# Designing an antibody against orotate phosphoribosyltransferase

The target was orotate phosphoribosyltransferase, an enzyme of pyrimidine biosynthesis, from the Bacteroidota/Chlorobiota group. The site lay mostly on helices, with neighbouring loops and strands. All structures and outcomes here were computed, not measured.

Target sequence: MKSNELLYELLKINSIKIQIKKPFTWASGWKSPIYFDNRVSLSYPYIRSEIKEHLSNLINKKYKNVDVIAGVATAGIPQSALVADMLKKPLIYVRSKPKSHGMKNMIEGKLEENKKIILIEDLISTGGSSIKAVDALREKSTDILCVISIFSYGFSISERNFEDAKCKSESLFDYDDLISVALDNKFINNDDADSLREWRIDPEKWGEKFT

Starting antibody Fv: VH: QVQLQESGAELVRPGASVKLSCKASGYTFSLAPINWVKQRPGQGLEWIGNILSAFGLINYNQKFKDKATLTVDKSSNTAYIQLSSPTSEDSAVYYCTRTYKYFTYWGQGTTLTVSA VL: DIQLTQSPALMSASPGEKVTMTCSASSSYYPMYWYQQKPRSSPKPWIYLTSNLASGVPARFSGSGSGTSYSLTISSMEAEDAATYYCQQRRIDSTTFGGGTKLELK

Predicted structure:
């Protein structure tokens, strides 16, 4: 399945929703025309397998020297496990918080020093959760080859955060891909596409018209 | 042209809460962190915290967590720092800063004096 | 977690001398930012991403990093270079400044 076809399938199953006139509200109070929940795709075996294959092919093409697949908890774990199995690589995952008592260890599984790691995330917005996971892994003297996500919004703050951390990031799909596929398949019109582009530039200002 | 304009110098008595402001113009700051930095006379720079209002993220240096409260009024594009129960150790210049990509823009600084 | 140690705290240089100051970090994965501050002025961006000069910074300045050690170098001291220089690292949820190096004209 081609990348654009997979992205359209994600729209069809509501793993990605676009609602411009009745936007979603994030926990911050932000209005957003986009809702991303890749957990929905886990219930569609064909689509789940296509995501696994795209992630695995990217790793084989660009990061063949990987030693360990790591998932960012919790949403990154399922696909990281599928990818690790397909590539016949060890799997670990990284929690959002360390264990509660006296430990700063966020890593589950066995990780040796000096290993080359691909970290899998489902969604990148600011990059915060991914970079906290990268920092935890680097405390074990490991080499993070790349953070690979299923989707990235492409916010400039994310680019800066990854550059500040000296960490590569890639995604199967980004926000521009989503707009293109939605427009080409008549999911949205040109005015909708312009509104989506405005949101990515200044989400808070965009949201003012709904308050 | 990005500009940060901070409120004027403040003289307060110990224990009286104070709120300093930082207004951004020429750029909307919702997608860039606003940082607050303290500098006591003859001393170095201390990071107090930042706020990234578009994502609802607020971070504090642990030293200042019980001293400072960061807020943003999005209608006026103005960031605030409120200092609780000021003492003479809070007498300093307070800078707001913002970063867009790699470039950091500094306000002119607000001098706070806490009199005995 | 983040700790930045600048050295020396104070140094002097004559016009034309090469100046090197250092910033030691607790982590080597992050780039270094440098600021110049003159008396009664706010800090100015000077070097970003370890080695890139901010706009308007003279070419005699350079930045480098190796391991946890980062440096700011002036190839030939000029009178206007007398200032205090601060290093900075940024993390996703925190920022730290070094203690500063005051550079005086000898």
């Amino acid at each position: 399945m081609k990348s654009n076809e997979l992205l359209y399938e994600l729209l069809k199953i509501n793993s990605i929703k676009i609602q411009i006139k009745k936007p979603f509200t994030w926990a911050s109070g932000w209005k957003s025309p986009i809702y991303f929940d890749n957990r929905v795709s886990l219930s569609y075996p064909y689509i789940r397998s296509e995501i696994k294959e795209h992630l695995s092919n990217l790793i084989n093409k660009k990061y063949k020297n990987v030693d360990v697949i790591a998932g960012v908890a919790t949403a990154g774990i399922p696909q990281s496990a599928l990818v690790a199995d397909m590539l016949k690589k060890p799997l670990i995952y990284v929690r959002s918080k360390p264990k509660s008592h006296g430990m700063k260890n966020m890593i589950e599984g066995k990780l040796e020093e000096n290993k080359k790691i691909i970290l899998i995330e489902d969604l990148i917005s600011t990059g915060g959760s991914s970079i906290k996971a990268v920092d935890a892994l680097r405390e074990k003297s490991t080499d993070i080859l790349c953070v690979i996500s299923i989707f990235s919004y492409g916010f400039s703050i994310s680019e800066r955060n990854f550059e500040d951390a000296k960490c590569k990031s890639e995604s199967l799909f980004d926000y521009d891909d989503l707009i293109s596929v939605a427009l080409d398949n008549k999911f949205i019109n040109n005015d909708d596409a312009d509104s989506l582009r405005e949101w990515r530039i200044d989400p808070e200002k965009w949201g003012e018209k709904f308050t | 042209q990005v500009q940060l304009q901070e409120s004027g110098a403040e003289l307060v008595r110990p224990g009286a809460s104070v709120k300093l402001s930082c207004k951004a113009s020429g750029y909307t700051f919702s997608l860039a962190p606003i940082n607050w930095v303290k500098q006591r006379p003859g001393q170095g720079l201390e990071w107090i915290g930042n706020i990234l209002s578009a994502f609802g993220l607020i971070n504090y240096n642990q030293k200042f967590k019980d001293k400072a409260t960061l807020t943003v009024d999005k209608s006026s594009n103005t960031a605030y720092i409120q200092l609780s129960s000021p003492t003479s150790e809070d007498s300093a210049v307070y800078y707001c800063t913002r970063t867009y990509k790699y470039f950091t823009y500094w306000g002119q600084g607000t001098t706070l004096t806490v009199s005995a | 977690d983040i700790q930045l140690t600048q050295s020396p705290a104070l140094m002097s240089a004559s016009p034309g001398e090469k100046v090197t100051m250092t910033c030691s970090a607790s982590s080597s994965y992050y780039p270094m930012y440098w600021y110049q501050q003159k008396p009664r002025s706010s800090p100015k961006p000077w070097i970003y991403l370890t080695s890139n000069l901010a706009s308007g910074v003279p070419a005699r300045f350079s930045g480098s990093g190796s391991g946890t050690s980062y440096s700011l170098t002036i190839s030939s001291m000029e009178a206007e270079d007398a200032a205090t220089y601060y290093c900075q690292q940024r993390r996703i949820d925190s920022t730290t400044f070094g203690g500063g190096t005051k550079l005086e004209l000898k």

Numbering runs sequentially along each chain. Antibody residues are marked heavy or light; unmarked residues belong to the target.

At the start, the heavy chain met an aromatic patch around W26, W30 and F155 and reached across to R160 and E163. The light chain covered a charged surface including D135, R138 and D164. Each trial was compared with the working design, the best one so far.

## Trial 1: heavy L52F, T99F and Y102L

Introducing heavy L52F, T99F and Y102L sharply lowered predicted binding. Heavy L52, in CDR-H2, had grazed I157. In CDR-H3, heavy T99 had rested against R160 and heavy Y102 had hydrogen-bonded to E163. The new rings may have crowded the interface, and leucine could not supply that bond, but without a reliable pose the cause stayed open.

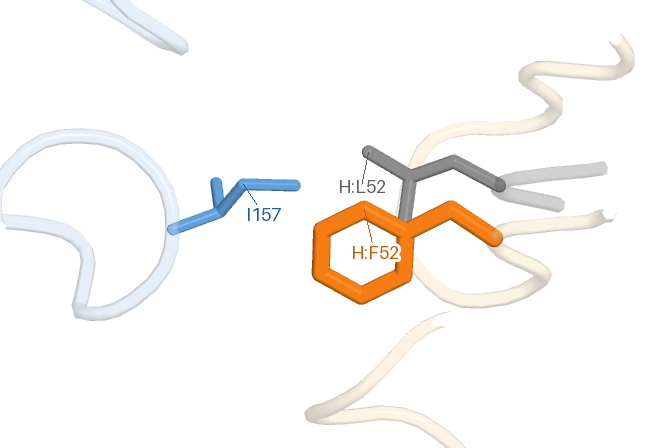
Heavy L52F beside I157, with the old side chain gray, the new one orange and target residues blue. Dashes in these pictures mark polar contacts in a single prediction; a bond that most other predictions lack is treated as absent in the text.

## Trial 2: heavy Y102V

Predicted binding under heavy Y102V was impaired. Tyrosine had both touched and hydrogen-bonded to E163, whereas valine lay against R160 instead. This suggested that a polar side chain suited the spot beside the glutamate better.

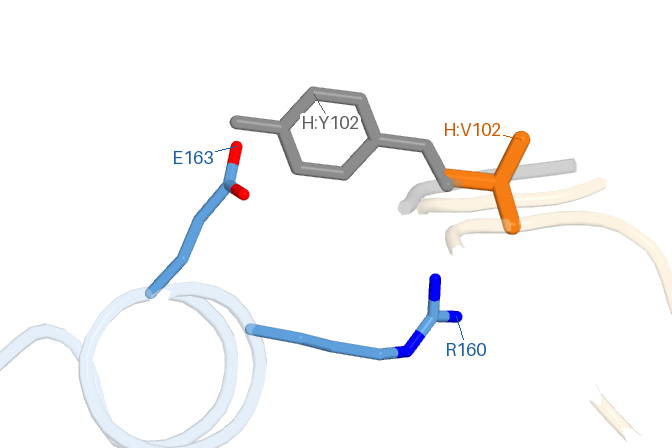
Heavy Y102V with R160 and E163.

## Trial 3: heavy G56V and K101I

Against the working design, the heavy G56V and K101I variant ranked far lower for predicted binding and could not be placed reliably. Heavy G56 (CDR-H2) had only brushed S28, and heavy K101 (CDR-H3) R160, so the contacts explained little. Replacing glycine can strain a loop, which was one possibility.

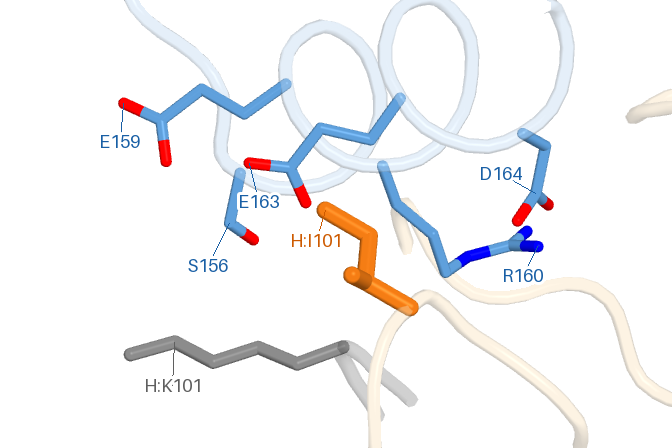
Heavy K101I laid onto the earlier pose, with S156, R160, E163 and D164.

## Trial 4: heavy F55V, light Y29D and Y30H

With heavy F55V, light Y29D and light Y30H, predicted binding fell steeply and no dependable pose emerged. Heavy F55, in CDR-H2, had nestled among W26, W30, T126 and F155. In CDR-L1, light Y29 had leaned on R138 and light Y30 had hydrogen-bonded to D135. Both chains lost broad aromatic surfaces at once, so no single change could be blamed.

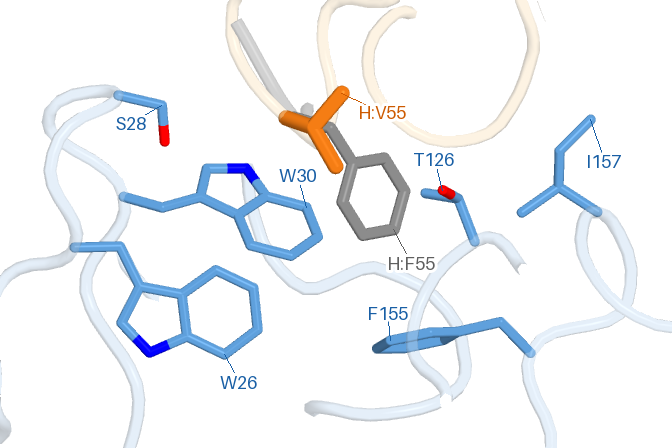
Heavy F55V laid onto the earlier pose, with W26, W30, T126 and F155.

## Trial 5: light Y29Q and Y33L

Light Y29Q and Y33L were evaluated together, and the prediction was strongly unfavorable, with no trustworthy pose. Glutamine replaced the ring against R138, while leucine lacked the hydroxyl that light Y33 had offered D164. Either loss could have mattered.

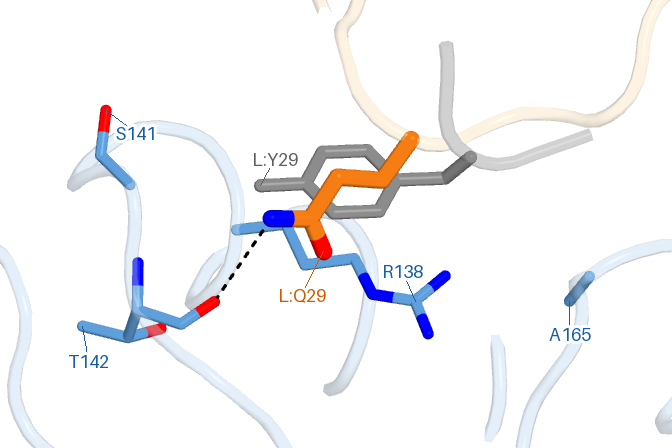
Light Y29Q with R138, S141, T142 and A165.

## Trial 6: heavy F55V, light Y29E and Y30H

Introducing heavy F55V, light Y29E and light Y30H greatly reduced predicted binding, again leaving the pose unresolved. Glutamate reaches farther than aspartate and could in principle pair with R138, but it did not rescue the combination from trial 4.

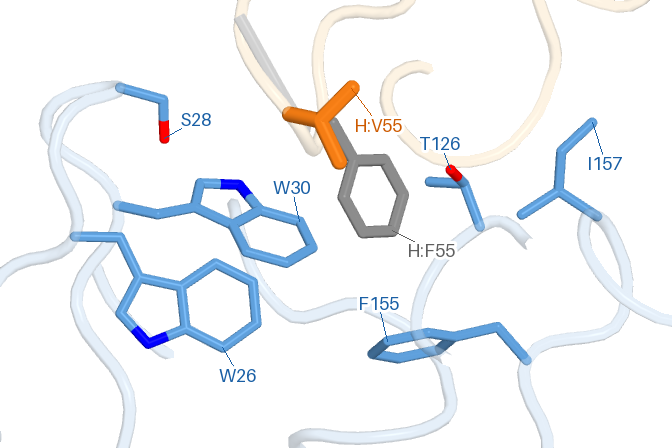
Heavy F55V overlaid on the earlier pose, with W26, W30, T126 and F155.

## Trial 7: light I92R

Predicted binding under light I92R was severely impaired. This CDR-L3 isoleucine had fitted against G128, K132 and N161. A long, positive arginine may have been cramped there or repelled by K132, though there was no reliable pose to check.

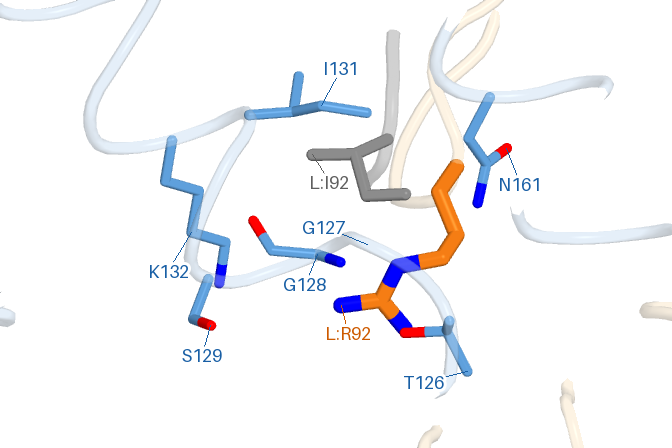
Light I92R laid onto the earlier pose, with G128, K132 and N161.

## Trial 8: heavy Y100L

Compared with the working design, heavy Y100L ranked about equally for predicted binding. Neither side chain made lasting contact with the target, which probably explained the tolerance at this CDR-H3 position. The change was not kept.

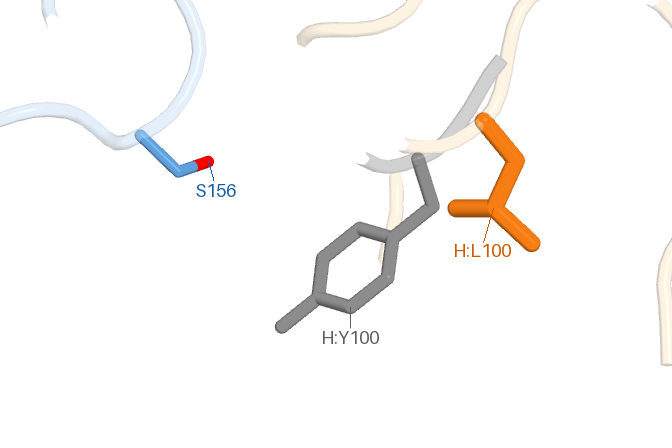
Heavy Y100L with S156.

## Trial 9: heavy S53D and Y102H

With heavy S53D and Y102H, predicted binding went up. Heavy S53, in CDR-H2, had made no steady contact, and the aspartate just reached S28. Histidine kept a polar ring near E163 but only brushed it, and heavy S30 lost its hydrogen bond to D202. These contacts did not explain the gain, and neither change was tested alone. Both entered the working design.

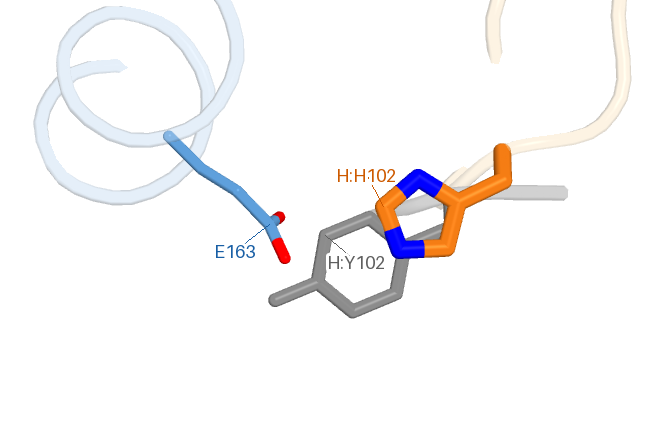
Heavy Y102H with E163.

## Trial 10: light Y29A

The prediction for light Y29A was unfavorable. Alanine lost the contact with R138 and the pose shifted. Light Y30 gave up its hydrogen bond to D135, while heavy D53 came near the like-charged E204. New contacts from heavy A54 to W30 and heavy F55 to I157 apparently did not compensate.

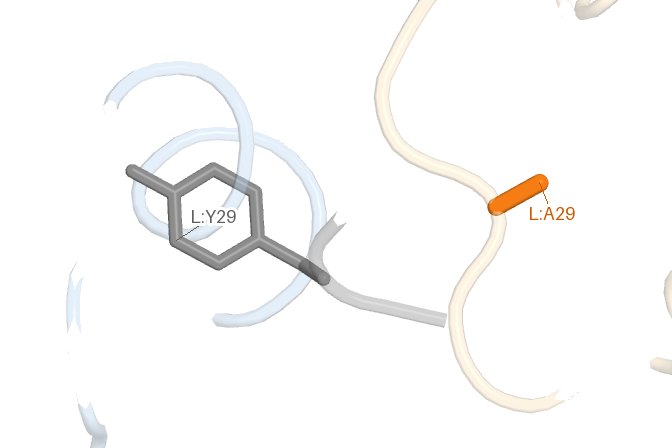
Light Y29A, with the old binder laid onto the new pose and no target residue close enough to draw.

## Trial 11: light Y29V

Introducing light Y29V lowered predicted binding sharply. Valine also failed to hold R138. Light Y30 again lost its bond to D135, and light Y33 switched its hydrogen bond to the backbone of D164. The tyrosine ring, well suited to lying against arginine, seemed to position the surrounding loop. Why valine fared worse than alanine was unclear.

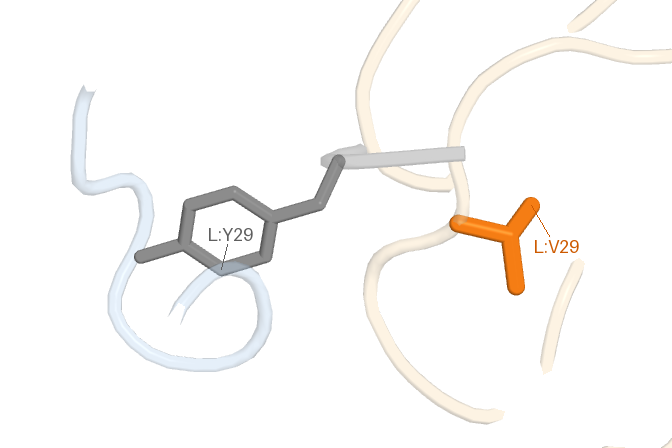
Light Y29V, with the old binder laid onto the new pose and no target residue within drawing range.

## Trial 12: heavy L31G and L57I, light Y29V

Predicted binding under heavy L31G, heavy L57I and light Y29V was much weaker, with no settled pose. Glycine removed a CDR-H1 side chain that had covered W30 and P203, while heavy L57, in CDR-H2, had only grazed T126. Light Y29V was already costly alone, so the heavy changes could not be judged.

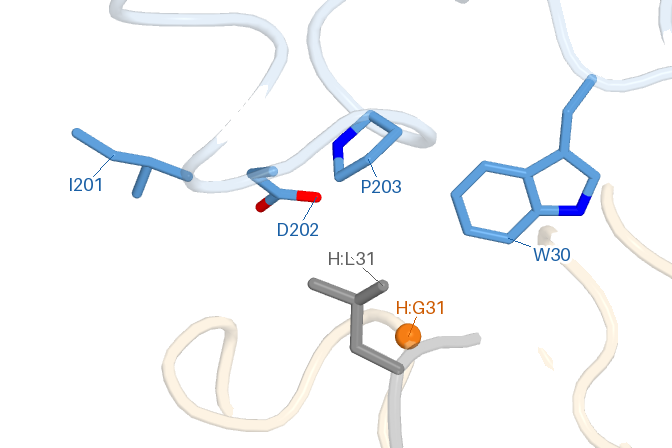
Heavy L31G with W30, I201, D202 and P203.

## Trial 13: heavy A54F

Against the working design, heavy A54F ranked higher for predicted binding. This CDR-H2 alanine had touched W30 and made a backbone hydrogen bond to S28. Phenylalanine kept both and also reached W26, W199 and P203, while heavy F55 gained contact with I157. The ring probably filled hydrophobic space that a methyl group had left open. It was carried forward.

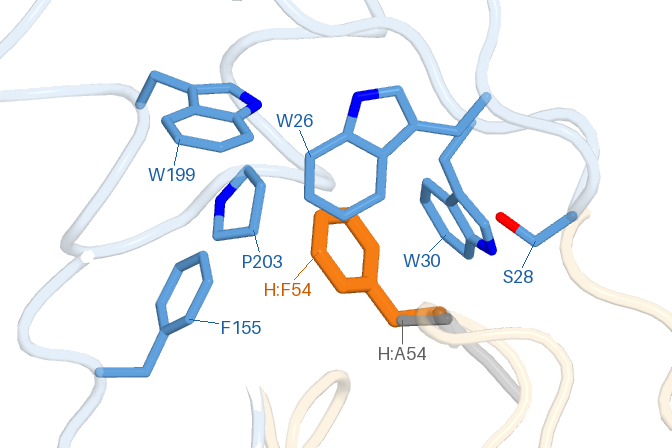
Heavy A54F with W26, S28, W30, W199 and P203.

## Trial 14: heavy L57I

With heavy L57I, predicted binding stayed about the same. Both side chains only skimmed T126, so moving the branch point seemed to matter little. The working design was unchanged.

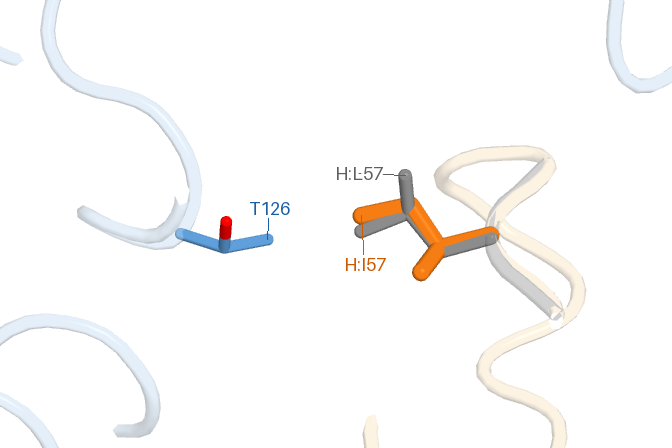
Heavy L57I with T126.

## Trial 15: heavy T28S and light Y30R

Heavy T28S and light Y30R were evaluated together, and the prediction was roughly neutral. Both old side chains had by now been making only faint contact. The CDR-H1 serine hydrogen-bonded to E204. The arginine touched A165 and formed a salt bridge with D135, but sat near R138, where repulsion may have offset the gains. Neither change was retained.

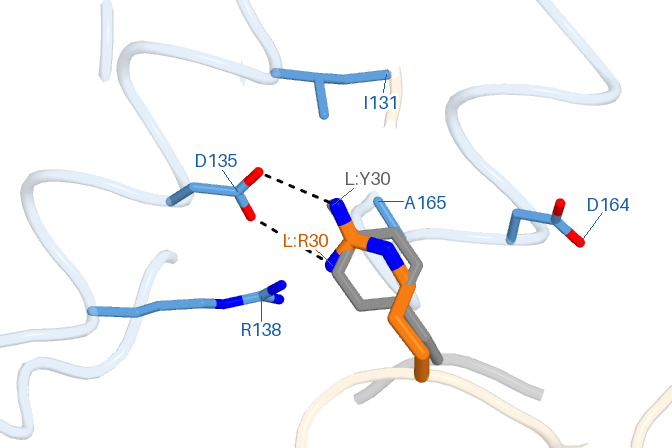
Light Y30R with D135, R138, D164 and A165.

## Trial 16: heavy L57I, light P31N and R90Y

Introducing heavy L57I, light P31N and light R90Y raised predicted binding. In CDR-L1, proline had simply rested on D164. Asparagine, which unlike proline has a backbone NH, made a backbone-to-backbone hydrogen bond with D164, bonded to the backbone of E163 and touched K166.

Light R90, in CDR-L3, had started near the like-charged R160 and now lacked steady contact, whereas tyrosine lay against R160 and D164. Light Y30 also gained a backbone bond to K166. Heavy I57 still only skimmed T126 and had been neutral alone, so the gain probably came from one or both light changes. All three were kept.

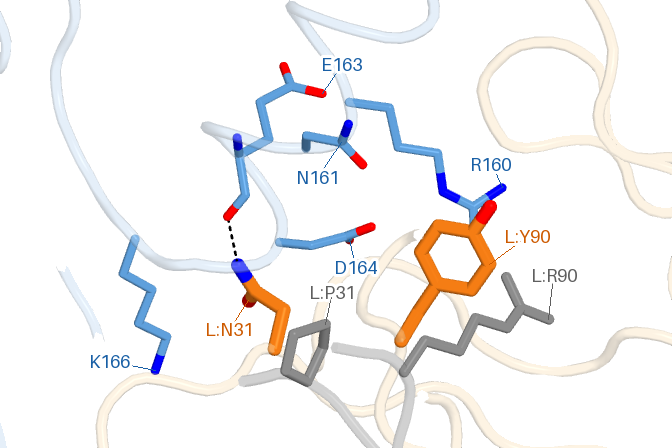
Light P31N and R90Y with R160, E163, D164 and K166.

## The final design

The best design overall carried heavy S53D, A54F, L57I and Y102H with light P31N and R90Y. Its predicted binding was far better than the starting design's, and its interface was modelled with confidence.

Final sequence: VH: QVQLQESGAELVRPGASVKLSCKASGYTFSLAPINWVKQRPGQGLEWIGNILDFFGIINYNQKFKDKATLTVDKSSNTAYIQLSSPTSEDSAVYYCTRTYKHFTYWGQGTTLTVSA VL: DIQLTQSPALMSASPGEKVTMTCSASSSYYNMYWYQQKPRSSPKPWIYLTSNLASGVPARFSGSGSGTSYSLTISSMEAEDAATYYCQQYRIDSTTFGGGTKLELK

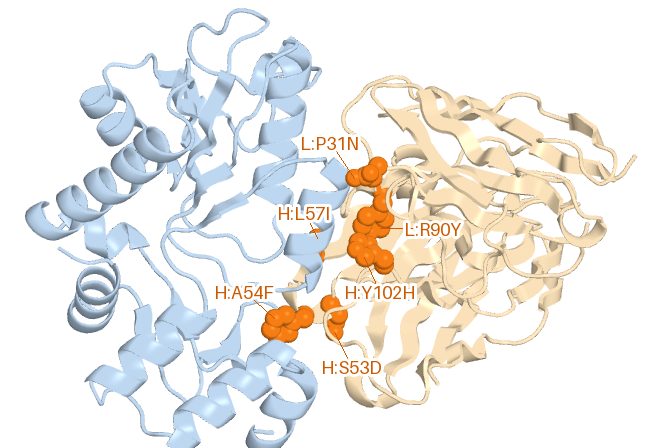
The final complex, with the target pale blue, the binder pale orange and side chains that differ from the start as orange spheres.

## What this target wants

The predictions favored hydrophobic bulk against W26, W30, F155, W199 and P203. Phenylalanine at heavy 54 was the clearest single gain, flanked in the model by heavy F55 and L31.

On the charged surface, they favored tyrosine at light 29 against R138, compact isoleucine at light 92, and a polar ring at heavy 102 facing E163. Light N31 and Y90, supported only in combination, joined light Y33 around R160 and D164. Light R91 and D93 supplied modelled salt bridges to D135 and K132, though neither was varied.

The predictions disfavored small aliphatic residues at light 29, valine at heavy 102 and arginine at light 92, and suggested caution with positive charges near the target's own. The substitutions at heavy 57 and 100, which made little or no contact, had little predicted effect.